# Substitutions in a minibinder against a Lactococcus ArsC/Spx/MgsR family protein

The target is an ArsC/Spx/MgsR family protein from Lactococcus, and the binder is a helical design of 92 residues. Every structure and binding outcome here is a prediction from modeling, not a measurement.

Target sequence: MILLYYATNSLSCRKSFAWFEHHNIKTLQKRIECITQKDLIHALSLTDHGFTDILKRGDLCTVELQAIIKDILTMSFNESIELILNHPEILRVPLIIDKNKLLIGHDSEKIRIFIPKSVRKFK

Starting design: GISVREILAYLAVKMPIDSKKYKNSKKEKEKEKKEAKKAMRKFIKEAKKSEGDEEKMDKAMADFKKEIKKNKIDKEVLHEVKKEVRDELLSQ

Predicted complex (target, then binder):
Amino acid sequence: MILLYYATNSLSCRKSFAWFEHHNIKTLQKRIECITQKDLIHALSLTDHGFTDILKRGDLCTVELQAIIKDILTMSFNESIELILNHPEILRVPLIIDKNKLLIGHDSEKIRIFIPKSVRKFK
Amino acid sequence: GISVREILAYLAVKMPIDSKKYKNSKKEKEKEKKEAKKAMRKFIKEAKKSEGDEEKMDKAMADFKKEIKKNKIDKEVLHEVKKEVRDELLSQ
């Protein structure tokens, strides 16, 4: 089951919703505020650059959120996870996870990784 | 205990890897790759033994970084090895 974490009023999230609907690909959609520790760990396990991949860039955040992101980069691993779970709005959206596939943000080419292999095969 | 997913998340967070073009010979790259895999598998082994103890995880990470520096492992090689080991562990 493809898990899609989203925020309201996000153009990138709307583009991803439309793409999955157009391709008849079922997703389980959850608000980013509802992210679990399990799903956050799962996403991080698939990143190349850790927090740089999954957190909003500072220029896209309020001064208050920029300070939180800066603190996360200097914390212990467990403390950083706890702080993210308490401030999930600092995560980039859409956050799309399925087994060993990860996409952060909408990308019209990379999102194709979620097309089922049976649909992609040529008979 | 600590899961493979938790170890890989820890690794991604504590050793983020930028890729750059590798400029050394193919033979030198394969030697570095062998050393990097050895170091990374040692880190994974120590991380599993830690059973989630963050202090032990941090020590294992420090030893891993020291080994990477000692062997002068290129970032592109480390990037490739990280992806290969991750794929291997997740396929099990």

Helix 1 of the binder lies across the target, with A9 and V13 against a hydrophobic patch formed by the target's I41, L44, F51 and F77. Binder R5 hydrogen-bonds to target H42, S45, K99 and N100. From helix 3, binder E54 reaches target F77 and N78, while H79, K82 and R86 of helix 4 meet the target loop around D48.

Each mutant is built on the best design so far, called the current lead, and compared with it. Substitutions are always in the binder.

## R5W + Y10F + E54K

Relative to the starting design, R5W + Y10F + E54K is predicted to disfavor complex formation. Tryptophan rests against target H42 but makes none of the arginine's hydrogen bonds. K54 only grazes target S76, giving up the glutamate's bonds to F77 and N78, while F10 still meets target F77. The lost polar contacts are a likely cost, and the starting design remains the lead.

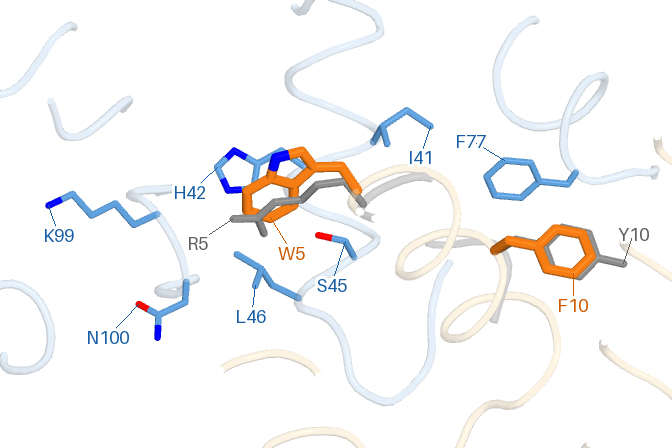
R5W and Y10F near target H42, S45, F77 and N100, with old side chains in gray, new ones in orange and target residues in blue. Throughout, dashed lines are the polar contacts of just the one model drawn; some don't hold up in repeat predictions, and the text doesn't count them.

## F64L + H79Q + K82Y

Compared with the current lead, F64L + H79Q + K82Y produces tighter predicted binding. Q79 gains a hydrogen bond to the backbone of target D48, while Y82 gives up the lysine's bond to that backbone and only brushes the area. Position 64, in helix 3, has no steady target contact before or after. This exchange does not clearly explain the gain. All three substitutions are carried forward.

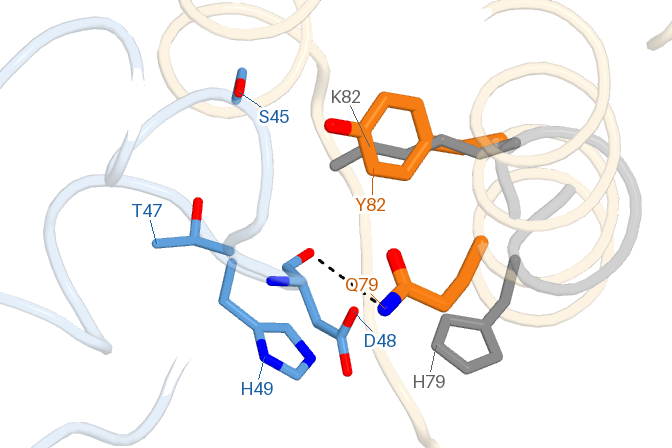
H79Q and K82Y beside target S45, T47, D48 and H49.

## V13N + Q79D + K83R

Against the current lead, V13N + Q79D + K83R is modeled as the stronger binder. N13 loses the valine's contact with target L44 but hydrogen-bonds to the F51 backbone. D79 drops the bond to target D48 and lies lightly against H49. R83, like the lysine, forms a salt bridge with target D48. No single substitution can be credited, and together they make the new lead.

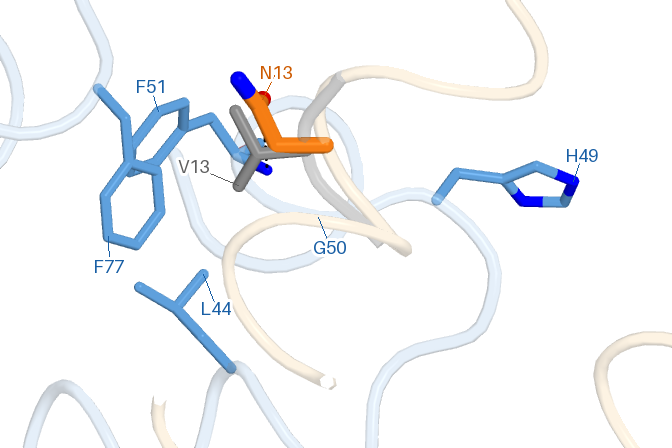
V13N among target L44, G50, F51 and F77.

## E54L

The E54L substitution severely compromises predicted affinity. Glutamate hydrogen-bonds to the backbone of target F77 and N78 and to the N78 side chain; leucine merely leans on N78. Binder N13 also loses contact with target F77. Because E54L is made alone, the loss belongs to it. A carboxylate suits the exposed NH groups at the start of a helix, which probably explains why a hydrocarbon cannot replace it. The lead is unchanged.

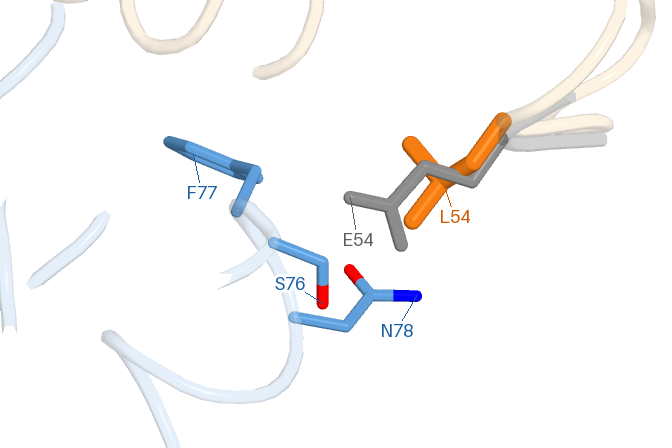
E54L next to target S76, F77 and N78.

## A9G + A12V + L90K

In the model, A9G + A12V + L90K strongly disfavors complex formation and is set aside. Glycine removes the methyl group that sits against target I41, L44 and F77, and it also tends to destabilize helices. V12 makes fuller contact with target H49 and G50, and K90 still meets N100. Binder E54 loses its bonds to the target backbone, suggesting that changes in helix 1 may shift the wider interface.

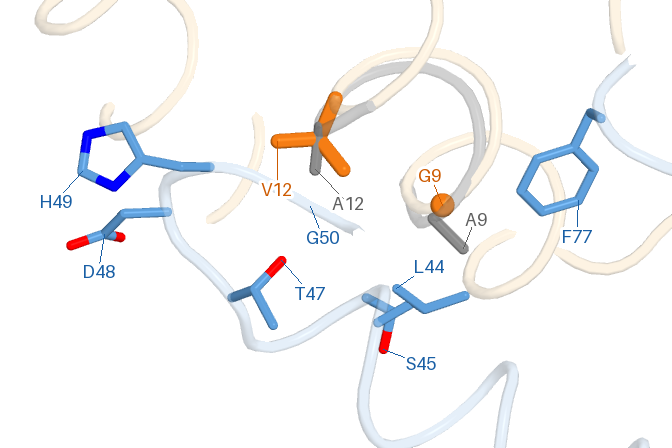
A12V and A9G facing target L44, S45, H49, G50 and F77.

## A9E + E54R + R86V

A9E + E54R + R86V is expected to bind much more loosely than the current lead, which stays. The model cannot place this mutant reliably, so only the old contacts offer clues. A charge replaces the alanine in the hydrophobic patch, the charge facing target N78 is reversed, and valine cannot reproduce the salt bridge from R86 to target D48.

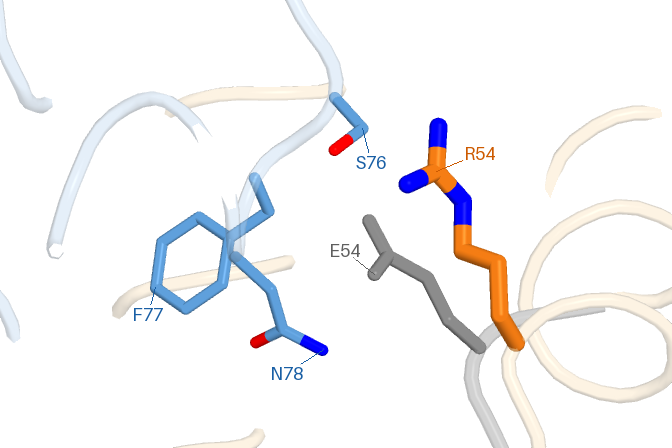
E54R near target S76, F77 and N78, with the mutant laid onto the earlier design's pose.

## P16M + R86M + L90K

Next to the current lead, P16M + R86M + L90K is predicted to be far weaker, and it is dropped. Its position on the target is again uncertain. In the lead, P16 only skims target H49 and L90 rests on N100, whereas R86 bonds to the backbone of target L46 and T47 and pairs with D48. Methionine offers length without charge or hydrogen-bond donors, making R86M a plausible culprit.

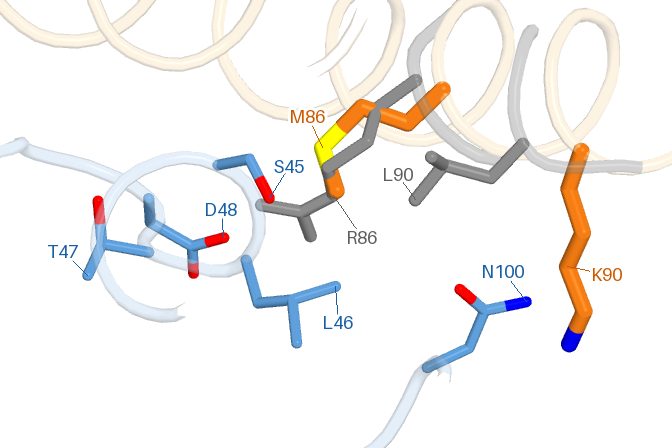
R86M and L90K near target L46, T47, D48 and N100, superimposed on the earlier design's pose.

## R5S + L8E + Y10I

R5S + L8E + Y10I sharply reduces computed affinity, so the lead is retained. No dependable bound structure emerges. Serine is probably too short to span target S45, K99 and N100 as arginine does. The other substitutions replace the leucine against target S45 with a charge and remove the aromatic ring beside target F77.

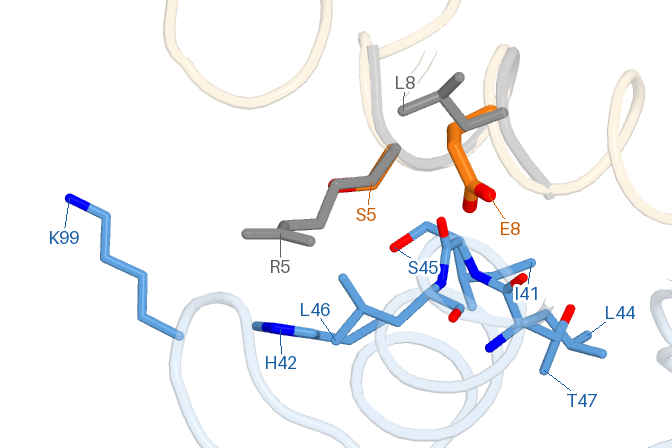
R5S and L8E near target H42, S45 and K99, placed on the earlier design's pose.

## N13V + K14E + E54T

Relative to the current lead, N13V + K14E + E54T seems to disfavor the modeled complex heavily and is not kept. V13 retains contact with target F51 and F77 but cannot bond to the F51 backbone. Position 14 touches the target only lightly with either side chain. The short, neutral T54 hardly reaches target N78 and loses the glutamate's hydrogen bonds, echoing E54L.

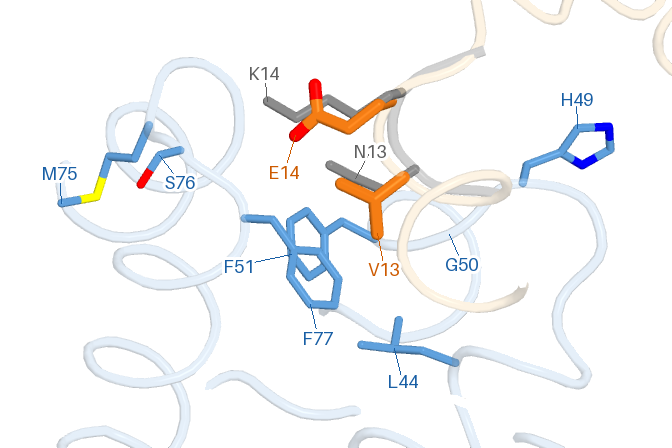
N13V and K14E beside target F51, M75, S76 and F77.

## Y10F + K75E + R83G

Y10F + K75E + R83G gives much looser predicted binding, leaving the lead in place. F10 keeps the contact with target F77, and E75 loses only a glancing touch on target H49. Glycine at position 83 removes a salt bridge to target D48 and may loosen helix 4. Binder E54, although unchanged, also loses its backbone bonds to target F77 and N78.

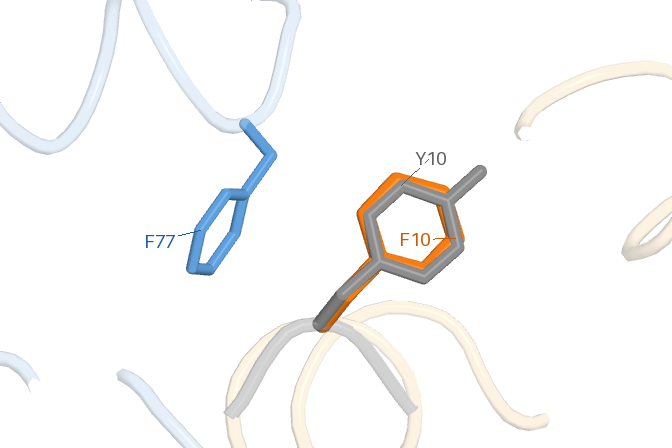
Y10F beside target F77.

## N13V

N13V alone is predicted to be stronger than the current lead and takes its place. Valine gives up the hydrogen bond to target F51 but regains L44 while keeping contact with F51 and F77. Binder A9 adds a contact with target S45, and E54 bonds to target S76. Filling this hydrophobic patch appears to be worth more than a polar bond within it. The earlier gain with V13N therefore probably came from its companions, and the loss with N13V + K14E + E54T from the other two substitutions.

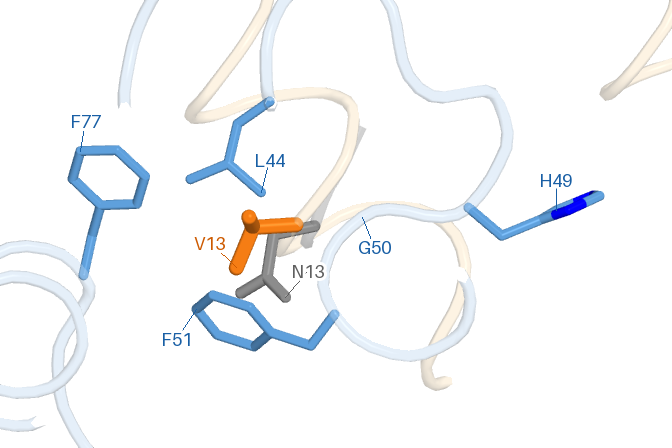
N13V among target L44, F51 and F77.

## K14E + R86K + L90Y

K14E + R86K + L90Y greatly compromises modeled affinity and is discarded. E14 loses the lysine's hydrogen bond to the backbone of target M75. K86 preserves the salt bridge to target D48 and the bond to T47, but lets go of L46. Y90 adds hydrogen bonds to target S45, while binder E54 loses its backbone bonds. Keeping a positive charge at position 86 is not enough in this combination.

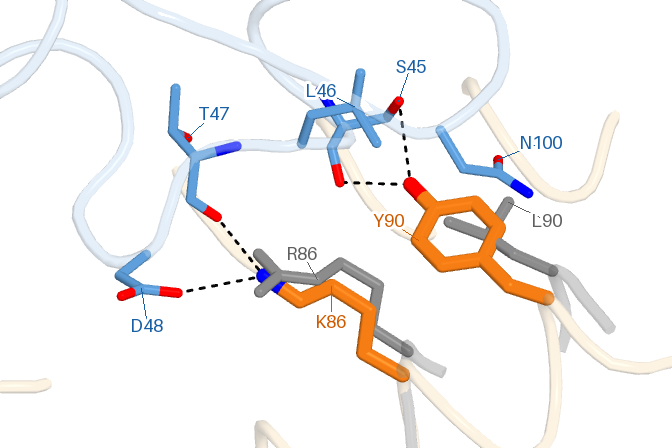
R86K and L90Y beside target S45, L46, T47, D48 and N100.

## R5Y + E6L + R86M

R5Y + E6L + R86M is predicted to disfavor complex formation strongly, and the lead holds. Y5 lies against target H42 and S45, and M86 against L46, but neither keeps the polar bonds of the arginine it replaces. L6 gains hydrophobic contact with target I41 and F77, which apparently cannot compensate.

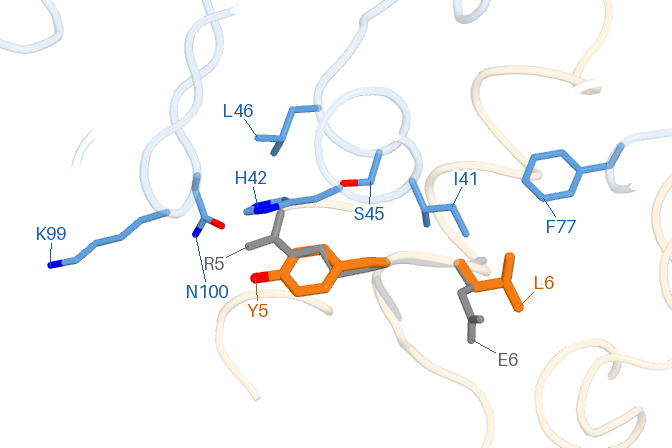
R5Y and E6L near target I41, H42, S45 and F77.

## R5A + Y10M + V13M

Compared with the current lead, R5A + Y10M + V13M produces far looser computed binding and is not adopted. Alanine scarcely reaches the target and loses all the hydrogen bonds of R5. M10 still meets target F77, while M13 touches L44 and F77 but misses F51, so a longer hydrophobic side chain need not fit the patch better. Binder E54 again loses its bonds to the target backbone.

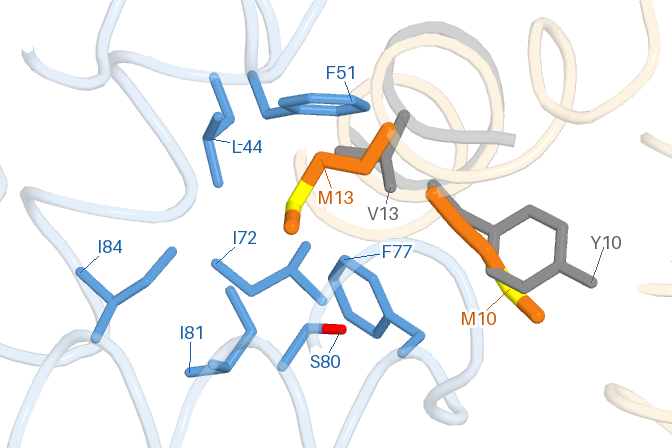
V13M and Y10M near target L44, F51, I72 and F77.

## R5Y + E6I + L8F

Against the current lead, R5Y + E6I + L8F is expected to be weaker, so the lead stands. Y5 again keeps contact with target H42 and S45 without hydrogen bonding. I6 only brushes target I41 and F77, and F8 meets S45 as leucine does. The loss is smaller than with R5Y + E6L + R86M, perhaps because R86 survives, although the mutants also differ elsewhere.

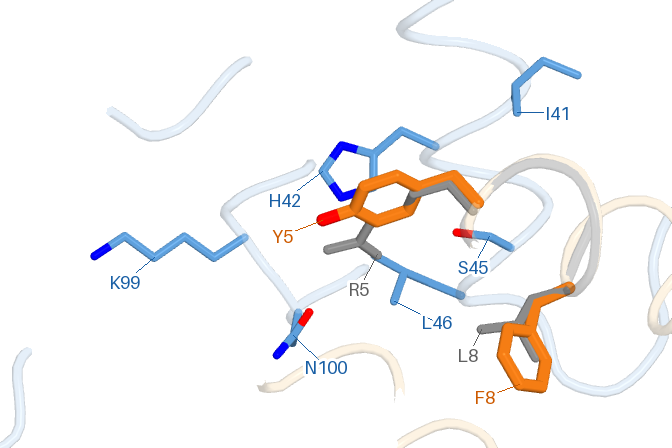
R5Y and L8F beside target H42, S45 and N100.

## R5E + I17V + R86S

R5E + I17V + R86S cuts predicted affinity steeply and is left behind. E5 bonds to target H42 but no longer to S45, K99 or N100. The small S86 loses the salt bridge and backbone bonds to the target's D48 region, and V17 adds only a faint touch on target T52. Shorter polar side chains seem unable to stand in for the arginines.

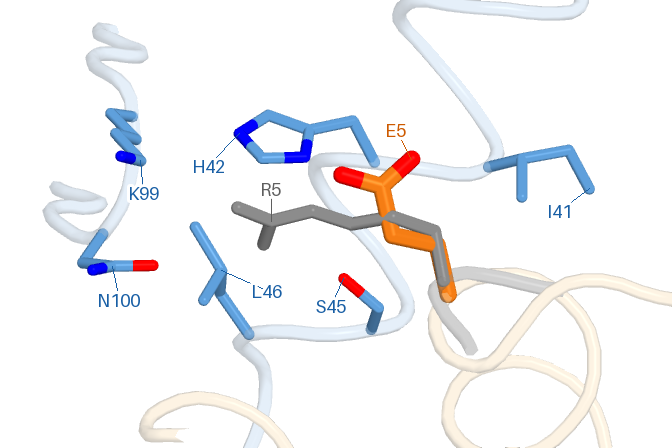
R5E near target H42, S45, K99 and N100.

## R5L + R86L + L90F

In the model, R5L + R86L + L90F strongly disfavors complex formation, and the lead is kept. L5 contacts target I41 and H42, L86 contacts L46, and F90 spreads across H42, L46, K99 and N100. Binder Y82 and R83 even gain bonds to the target backbone. These additions apparently fail to offset the lost polar bonds of R5 and R86 and reduced contact with target L44 and F77.

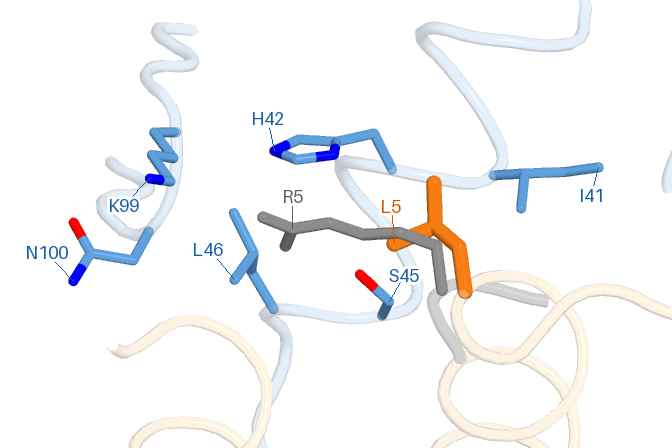
R5L near target I41, H42, S45 and N100.

## What the target wants from a binder

The best design overall is the lead obtained with N13V. It differs from the start by F64L + H79D + K82Y + K83R and is predicted to bind far better, with a confidently modeled interface.

Final design: GISVREILAYLAVKMPIDSKKYKNSKKEKEKEKKEAKKAMRKFIKEAKKSEGDEEKMDKAMADLKKEIKKNKIDKEVLDEVYREVRDELLSQ

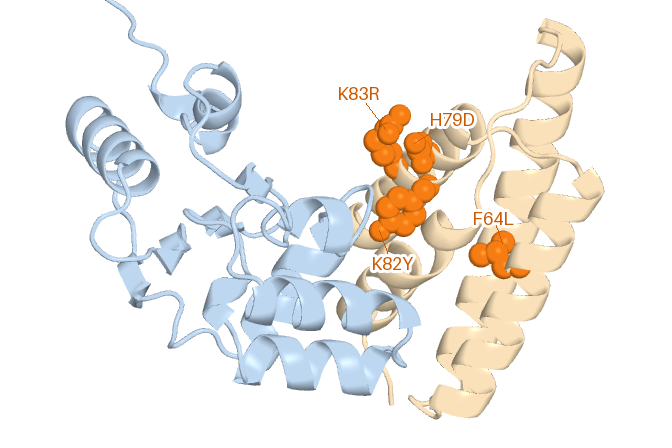
The whole final complex, with the target in pale blue, the binder in pale orange and side chains that differ from the start as orange spheres.

The predictions favor a compact hydrophobic center surrounded by polar anchors. Binder A9 and V13 fit the patch of target I41, L44, F51 and F77, with Y10 and K14 flanking F77. Valine outperforms asparagine at position 13 in a direct comparison.

Position 54 favors glutamate, whose carboxylate bonds to target S76, F77 and N78. Positions 5 and 86 favor arginine, a long hydrogen-bond donor: R5 reaches target H42, S45, K99 and N100, and R86 reaches L46, T47 and D48. Every mutant replacing either arginine fares worse, although neither is changed alone. Along helix 4, binder D79 bonds to target H49, Y82 rests against D48 and R83 forms a salt bridge with it, but their separate contributions are unresolved.

The models argue against trading these anchors for hydrophobic bulk, shortening them or reversing their charge. Glycine in the contacting helices and acidic residues at positions 9 and 14 also appear only in mutants predicted to bind much less well.